# A helical minibinder against a phosphoribosyltransferase domain

The starting design was a 63-residue minibinder of three helices, which laid its first and third helices across a largely hydrophobic patch on a phosphoribosyltransferase domain-containing protein from Balneolaceae. Every structure and every change in binding described here came from computation, not measurement.

Target sequence: MMILLDSKHMHRTIKRMSYQILEEAGDSSVCLVGINSRGFALAGILKESLDEVMPNPADIYQFREKSDETILFRNPPSESQILVIVDDVIFSGETMFNCFQKIPELFLYQKICVTVLADRGHRKFPILAGIVGLHVPTKLNEHVELLLDGNKPGQLVLIKR

Starting binder: DDDEDLSEVDAFKKEMLRELAKAKSRKEIKKVFKKYEKKAKKSGKKKPLKLVNMLKKIFGMVS

Predicted structure:
Amino acid sequence: MMILLDSKHMHRTIKRMSYQILEEAGDSSVCLVGINSRGFALAGILKESLDEVMPNPADIYQFREKSDETILFRNPPSESQILVIVDDVIFSGETMFNCFQKIPELFLYQKICVTVLADRGHRKFPILAGIVGLHVPTKLNEHVELLLDGNKPGQLVLIKR
Amino acid sequence: DDDEDLSEVDAFKKEMLRELAKAKSRKEIKKVFKKYEKKAKKSGKKKPLKLVNMLKKIFGMVS
Repeated sequence: MMILLDSKHMHRTIKRMSYQILEEAGDSSVCLVGINSRGFALAGILKESLDEVMPNPADIYQFREKSDETILFRNPPSESQILVIVDDVIFSGETMFNCFQKIPELFLYQKICVTVLADRGHRKFPILAGIVGLHVPTKLNEHVELLLDGNKPGQLVLIKR
Repeated sequence: DDDEDLSEVDAFKKEMLRELAKAKSRKEIKKVFKKYEKKAKKSGKKKPLKLVNMLKKIFGMVS
């Protein structure tokens, strides 16, 4: 197991990513959808950073890949919102693809942004993450994992199998 | 009238994404987007074309 980002570098990386989201939003508000528990934890930290500088709090939701539940959005989608999909690691893009399938009325948002902490570079589903914490080209037997510290991002690690 | 059926646009999305999932090359992805762009333009409806353009951006297929 190798540490790719320790907690200090993780904090700086997430902060940078939040300012990139702010740039994408312009005058629009932000709707965050975190993929599974790790994407949701990352989205939570991004929300904290965005809420410090934006006039309206960012909305936050969780997409659970193995749940049949539909996300219940508290606010309808609109041209005054950007949708930001957040995951910890993108590899094949399959989970992100499934997320797009399940979010209704994508066309009502001003724009959709894909934001990931780590991009492994081996796309089966050719999704372009517009905001990337770290590019980590890996071999197929290598895995990148975000370790949580409680309910918050802790360290990013590489694991060989 | 002039309002689009939102469920129809979601079905259009799902169909396009299923075809994108089967594509094995950038060339095949480009063909899928051309097909659905043409379909959207032929319909005369605004929301399907907007959706095609949004997804083209996410797939790195900007014009």

Helix 1 ran from the target's Phe107, past Gln101, to Phe97. Helix 3 covered the target's Leu106, Phe100 and Ile112, and its Ile58 made a backbone hydrogen bond with Leu128. Helix 2 contributed Ile29, resting against the target's Pro126. Throughout, residues numbered 79 or higher belong to the target and the rest to the binder. Each mutant was built on the best design so far, the incumbent, and its replacements were kept only if it ranked higher.

## Helices 1 and 3 around the target's Leu106

Against the target, Lys13 to Thr made for an essentially unchanged binder in the prediction. The lysine had hydrogen-bonded to the backbone of Phe100, Gln101 and Ile103, at the end of a target helix, while lying against Gln101 and Leu106. Threonine only grazed Leu106 and Phe107, and the binder's Asp10 came away from Pro104. The contacts do not explain why this cost so little, though the price of desolvating a lysine may offset its hydrogen bonds. Lys13 stayed.

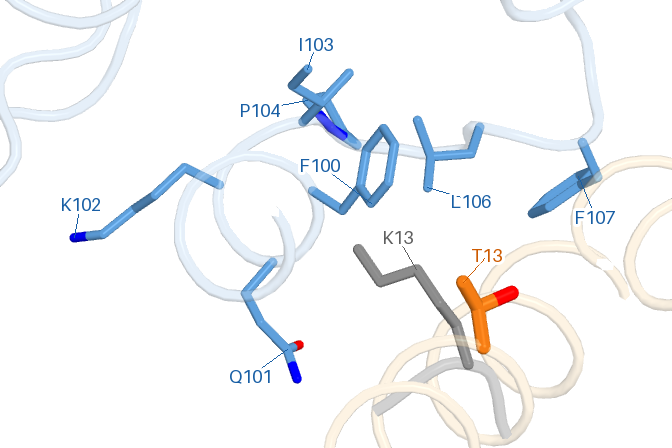
Lys13 to Thr beside target Phe100, Gln101, Ile103 and Leu106, with the old side chain gray, the new one orange and the target's residues blue. The close-ups each come from a single predicted structure, whose polar contacts are dashed; the text goes by what most predictions agree on, which may be fewer bonds.

The mutant combining Asp10 to Trp, Lys13 to Ser, Lys14 to Ser and Met54 to Trp was expected to bind far more weakly than the incumbent. It could not be placed reliably on the target, so its contacts are unknown. Asp10 had hydrogen-bonded to the Glu105 backbone, both lysines had touched Gln101, and Met54 had nestled among Leu106, Tyr109, Lys111 and Ile112. A rigid indole may fit poorly where a flexible methionine sat, but no one replacement can be blamed.

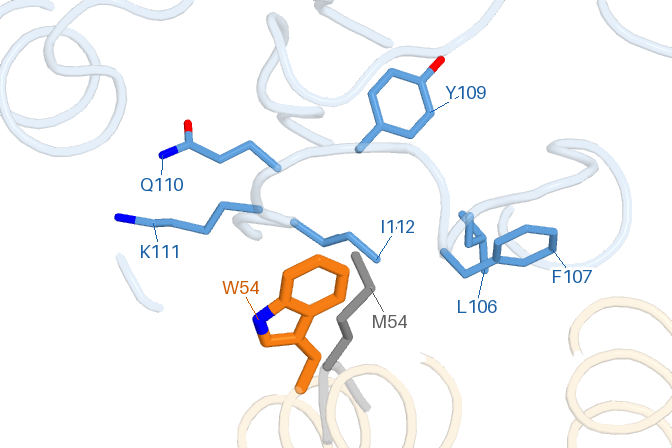
Met54 to Trp among target Leu106, Tyr109, Lys111 and Ile112.

It seemed from the modelling that the mutant with Lys14 to Gln, Leu17 to Val, Lys50 to Met and Leu51 to Val bound much less strongly than the incumbent. Lys50 had formed a salt bridge with the target's Glu79 and hydrogen bonds to the backbone of Phe107 and Tyr109. Methionine, lacking the charged amine, merely brushed Phe107. Val17 no longer reached Phe100, Val51 met Phe107 instead of Leu106, and Gln14 kept only a glancing contact with Gln101. Polar anchoring and hydrophobic packing probably suffered together.

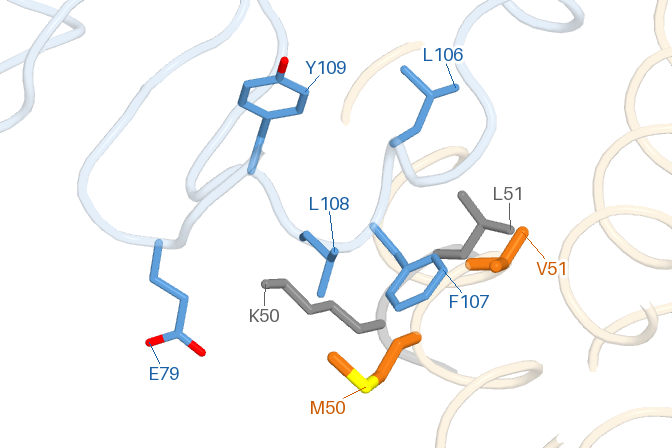
Lys50 to Met and Leu51 to Val near target Glu79, Leu106, Phe107 and Tyr109.

Together, Arg18 to Tyr, Ile29 to Met, Lys50 to Tyr and Leu51 to Asn made for a far worse predicted binder, with no trustworthy bound arrangement. Arg18 had been peripheral, and Ile29 had rested on the target's Pro126. Tyrosine could not reproduce the salt bridge from Lys50 to Glu79, and asparagine put a polar amide where leucine had met Leu106. Either is a plausible liability, though neither was isolated.

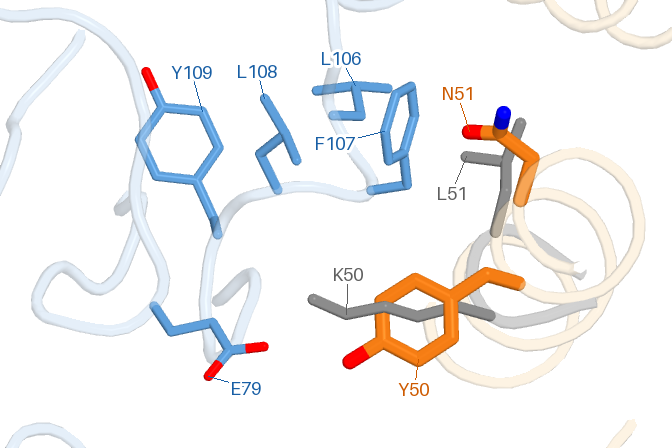
Lys50 to Tyr and Leu51 to Asn with target Glu79 and Leu106 through Tyr109.

## The target's Phe97 and Glu79

The Leu20 to Phe mutant was predicted to show weaker binding than the incumbent. Both side chains lay against the target's Phe97, so the ring brought no new partner. The contacts leave the loss unexplained; perhaps the larger, flatter side chain was harder to accommodate.

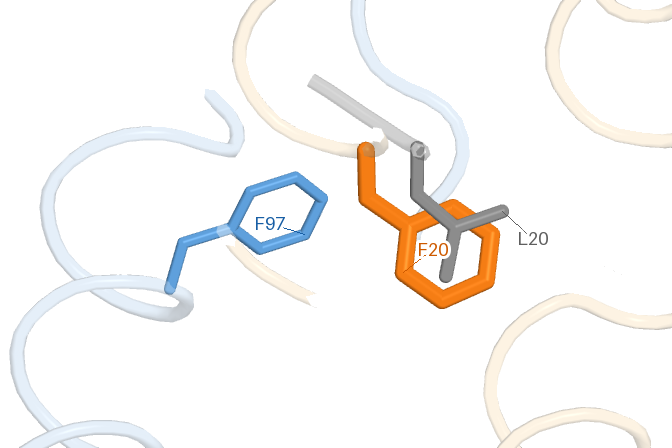
Leu20 to Phe next to target Phe97.

With Lys50 to Pro, the binder appeared in the calculation to hold the target less strongly than the incumbent. Proline made no lasting contact, giving up the Glu79 salt bridge and the hydrogen bonds to the Phe107 and Tyr109 backbone, and the binder's Met54 lost Lys111. This suggests that the lysine's polar contacts mattered, although proline, which lacks a backbone NH, may also have disturbed helix 3.

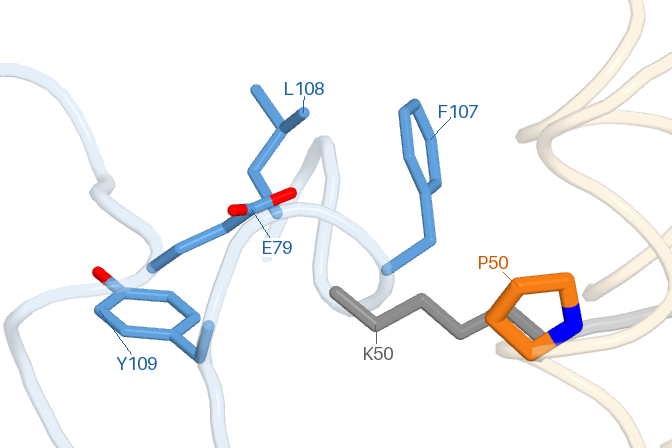
Lys50 to Pro opposite target Glu79, Phe107 and Tyr109.

Ala21 to Ser left predicted binding about where it was. Serine touched the target's Phe97 as alanine had, and its hydroxyl made no hydrogen bond across the interface. One small residue apparently served as well as another.

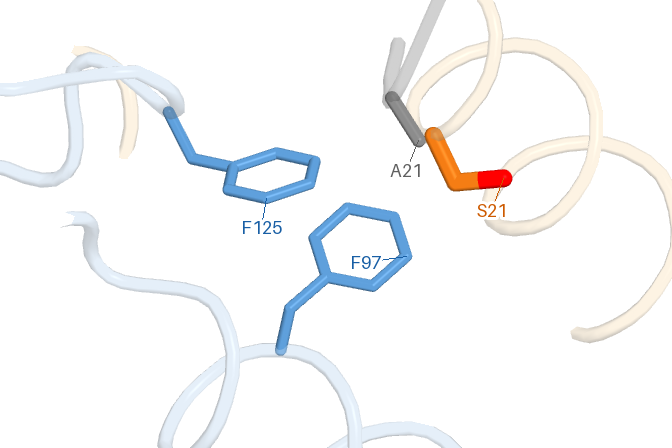
Ala21 to Ser near target Phe97 and Phe125.

The mutant carrying Lys14 to Leu, Arg18 to Leu, Ala21 to Tyr and Leu51 to Asn was expected to show far weaker binding than the incumbent. Its position on the target was too uncertain to interpret. Lys14 and, marginally, Arg18 had touched Gln101. Tyrosine may have crowded Phe97, and Asn51 again removed a hydrophobic partner for Leu106. Both mutants containing Asn51 had fared badly, which casts suspicion on it without separating it from its companions.

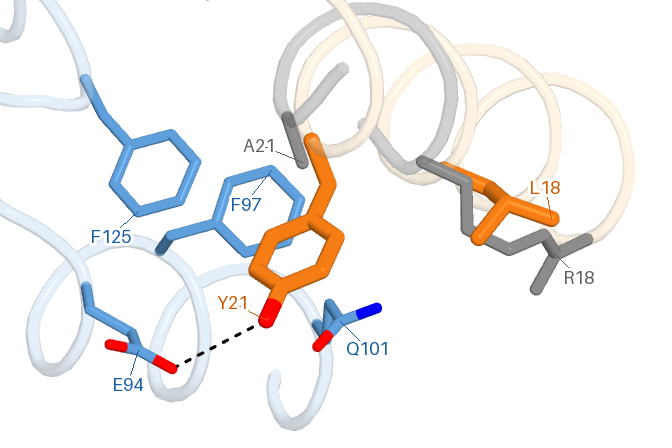
Ala21 to Tyr and Arg18 to Leu with target Glu94, Phe97, Gln101 and Phe125.

As modelled, the Ala21 to Met mutant seemed to bind about as strongly as the incumbent. Methionine kept the target's Phe97 and reached on to Glu94, while the binder's Asp10 lost its hydrogen bond to the Glu105 backbone. There was evidently room for a longer, flexible side chain, but no net reward, and the starting design remained the incumbent.

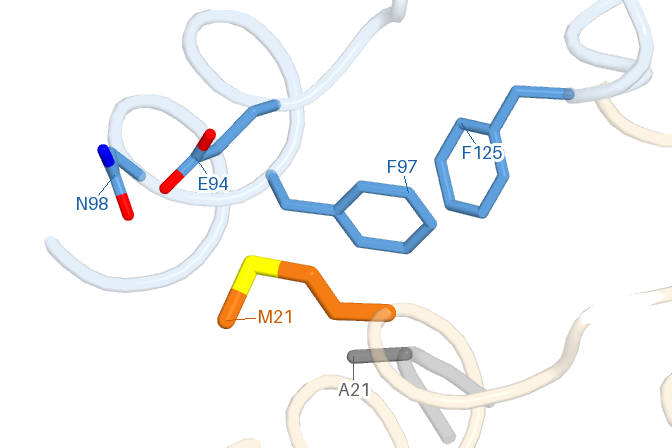
Ala21 to Met beside target Glu94, Phe97, Asn98 and Phe125.

## The flanks at the target's Glu105 and Pro126

Against the target, Leu6 to His made for a better predicted binder. Leucine had touched only Phe107. Histidine kept that contact, lay against Glu105 and Leu108 as well, and hydrogen-bonded to Glu105. A ring that can both pack and donate a hydrogen bond probably suits this spot, where an acid sits beside hydrophobic side chains. His6 was carried forward.

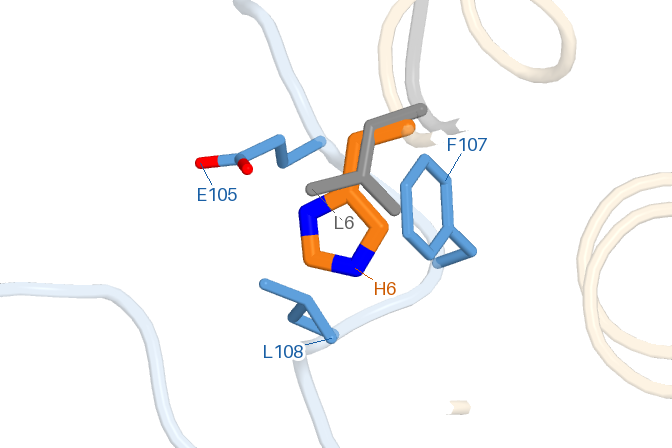
Leu6 to His with target Glu105, Phe107 and Leu108.

The Ile29 to Phe mutant was predicted to show stronger binding than the new incumbent. Where isoleucine had reached only the target's Pro126, phenylalanine spanned Phe125 and Pro126, and the binder's Met61 also settled against that proline. Aromatic rings pack well against prolines and other aromatics, which likely accounts for the gain. Phe29 joined His6 in the incumbent.

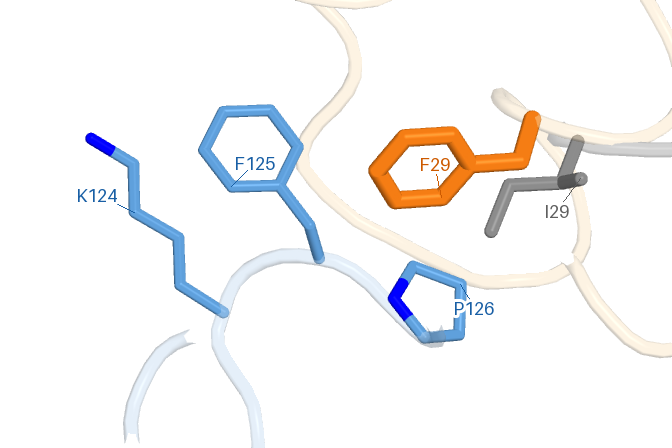
Ile29 to Phe beside target Lys124, Phe125 and Pro126.

## Helix 3 over the target's Leu106 and Phe100

In the model, the Leu51 to Val mutant appeared to bind less strongly than the incumbent. The shorter side chain touched the target's Phe107 in place of Leu106, while Met54 lost Tyr109 and Met61 lost Pro126. Poorer coverage of Leu106 is one likely cause, and the low helix propensity of beta-branched valine may be another. Leu51 stayed.

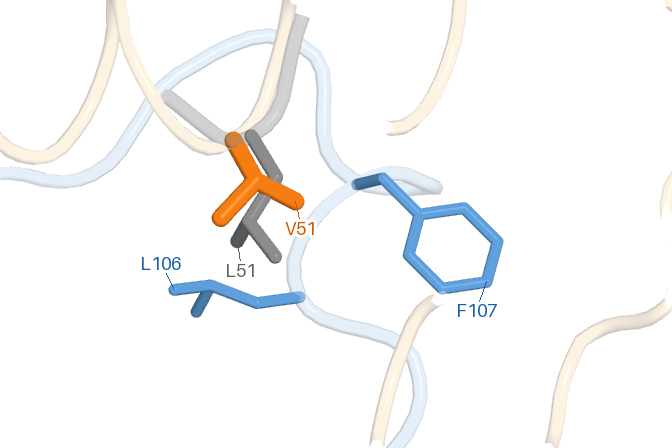
Leu51 to Val near target Leu106 and Phe107.

Leu55 to Phe made for a binder of about the same computed strength. Leucine had had no persistent contact with the target, whereas the ring reached Phe100 and Leu106. The binder's Leu51 also picked up Phe107, but Met54 lost Tyr109. The gains and the loss may have cancelled, and the incumbent stood.

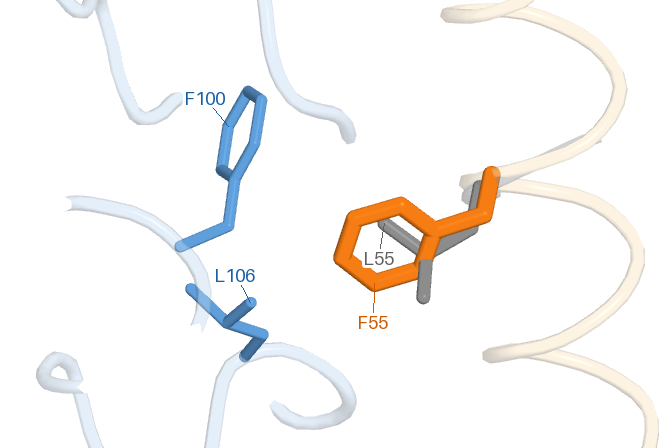
Leu55 to Phe with target Phe100 and Leu106.

## Helix 2 and the target's Phe125 loop

The mutant with Ala21 to Met, Arg26 to Ile, Phe29 to Tyr and Phe59 to Glu was expected to bind far more weakly than the incumbent. Phe59 had lain among the target's Phe97, Phe125, Pro126 and Ile127, and glutamate retained only Phe97 and Ile127. Tyr29 traded Phe125 for Phe97, Ile26 lost arginine's faint contact with Pro126, and Met21 stayed on Phe97. A carboxylate in such nonpolar surroundings is the likeliest culprit, though it was not tested alone, and new contacts elsewhere did not compensate.

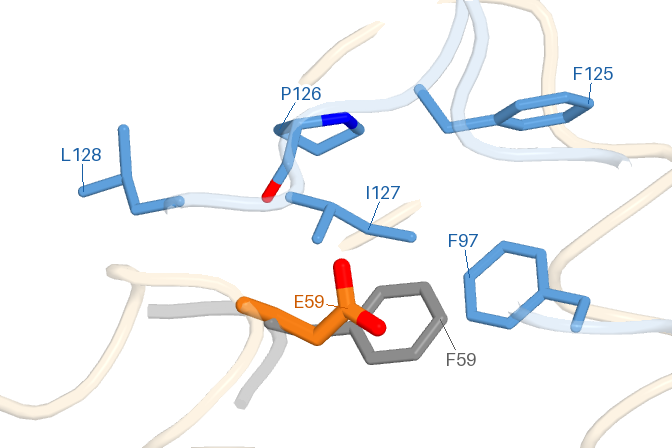
Phe59 to Glu among target Phe97, Phe125, Pro126 and Ile127.

It seemed from the prediction that the mutant with Leu17 to Met, Phe29 to Leu, Lys50 to Asn and Lys57 to Asn bound less strongly than the incumbent. Met17 preserved the contacts with Phe97, Phe100 and Gln101, and position 57 remained marginal. Leu29, however, lost Phe125, and Asn50 only skimmed Phe107, without the lysine's salt bridge or hydrogen bonds. Those two positions may have shared the damage.

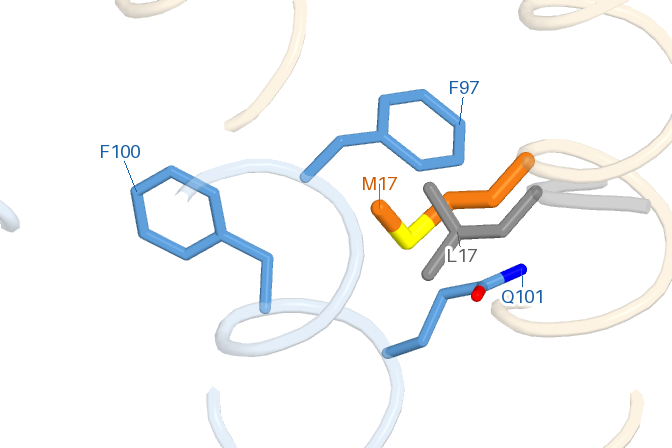
Leu17 to Met against target Phe97, Phe100 and Gln101.

Phe29 to Leu on its own was also predicted to give weaker binding than the incumbent. Leucine held the target's Pro126 but not Phe125, much as the original isoleucine had, while Met61 left Pro126 and Met54 left Leu106. Hydrophobicity alone thus seemed insufficient: the breadth of the phenyl ring was probably what bridged the two loop residues.

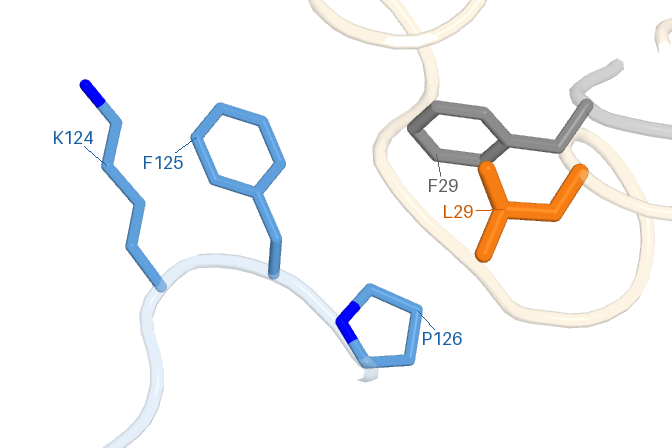
Phe29 to Leu beside target Lys124, Phe125 and Pro126.

Tyr36 to Phe made for an effectively unchanged binder in the calculation. Neither ring engaged the target in any sustained way, so removing the hydroxyl had little at the interface to affect. Tyr36 stayed.

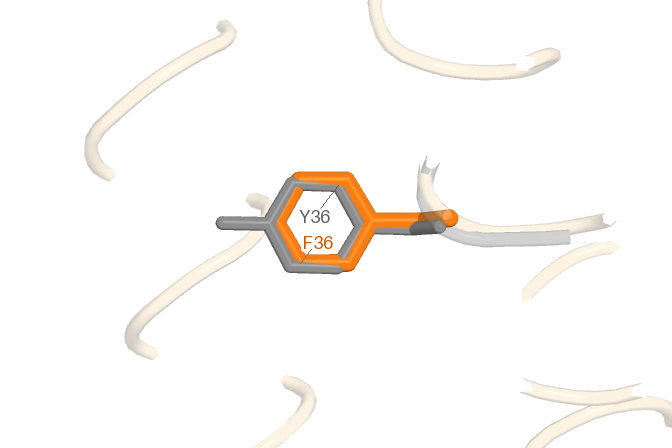
Tyr36 to Phe, with no target residue near enough to be drawn.

## Around the target's Gln101, Phe107 and Leu108

The mutant combining Lys14 to Leu, Lys47 to Tyr, Leu55 to Phe and Val62 to Asp appeared, as modelled, to bind more strongly than the incumbent. Leu14 sat against the target's Gln101, which the incumbent's lysine had only grazed. Tyr47 extended its predecessor's contact with Phe107 to Leu108, Phe55 again reached Phe100 and Leu106, and position 62 remained off the interface. Leu51 shifted from Leu106 to Phe107, Met54 gained Phe107 and lost Tyr109, and Met61 left Pro126.

Broader nonpolar coverage plausibly explains the gain, with Phe55 perhaps covering Leu106 as Leu51 moved away. Since Phe55 alone had been neutral, the credit goes to the combination, and all four replacements were kept.

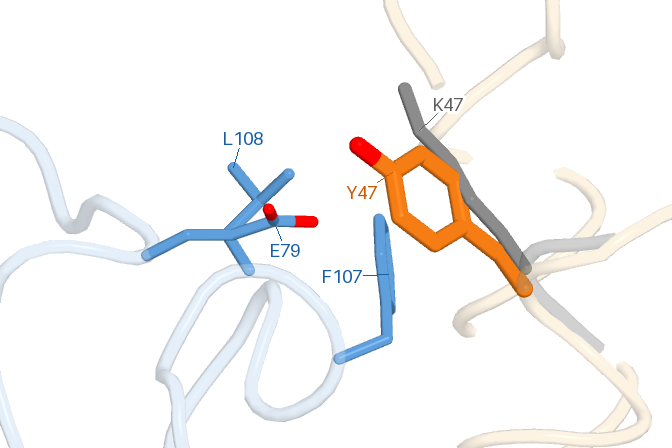
Lys47 to Tyr near target Glu79, Phe107 and Leu108.

## The whole interface

That mutant was the best design of the run, predicted to bind far better than the start. It carried Leu6 to His, Lys14 to Leu, Ile29 to Phe, Lys47 to Tyr, Leu55 to Phe and Val62 to Asp, and its interface was modelled with confidence.

Final binder: DDDEDHSEVDAFKLEMLRELAKAKSRKEFKKVFKKYEKKAKKSGKKYPLKLVNMFKKIFGMDS

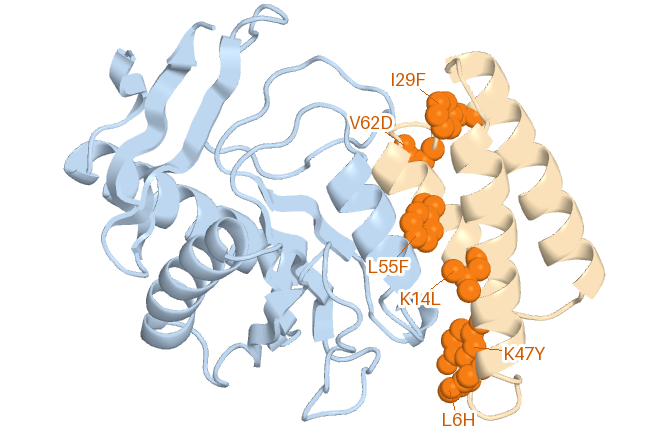
The final complex, with the target pale blue, the binder pale orange and the side chains that differ from the start as orange spheres.

For this target, the predictions favor a hydrophobic centre, with binder Leu17, Leu20, Leu51, Met54, Ile58 and Phe59 covering the target's Phe97, Phe100, Leu106, Phe107 and Ile112. Around it they favor histidine at 6 for Glu105, phenylalanine at 29 across Phe125 and Pro126, and lysine at 50 for Glu79 and the nearby backbone. Leu14, Tyr47 and Phe55 are supported only as a group, together with Asp62. Position 21 tolerated alanine, serine or methionine, and Lys13 mattered less than its hydrogen bonds suggested.

The predictions argue against an aliphatic residue at 29, phenylalanine at 20, valine at 51 and giving up the lysine at 50. Less directly, from combined replacements, they also warn against a charged or polar side chain at 59 or 51, where the target offers mainly nonpolar surface.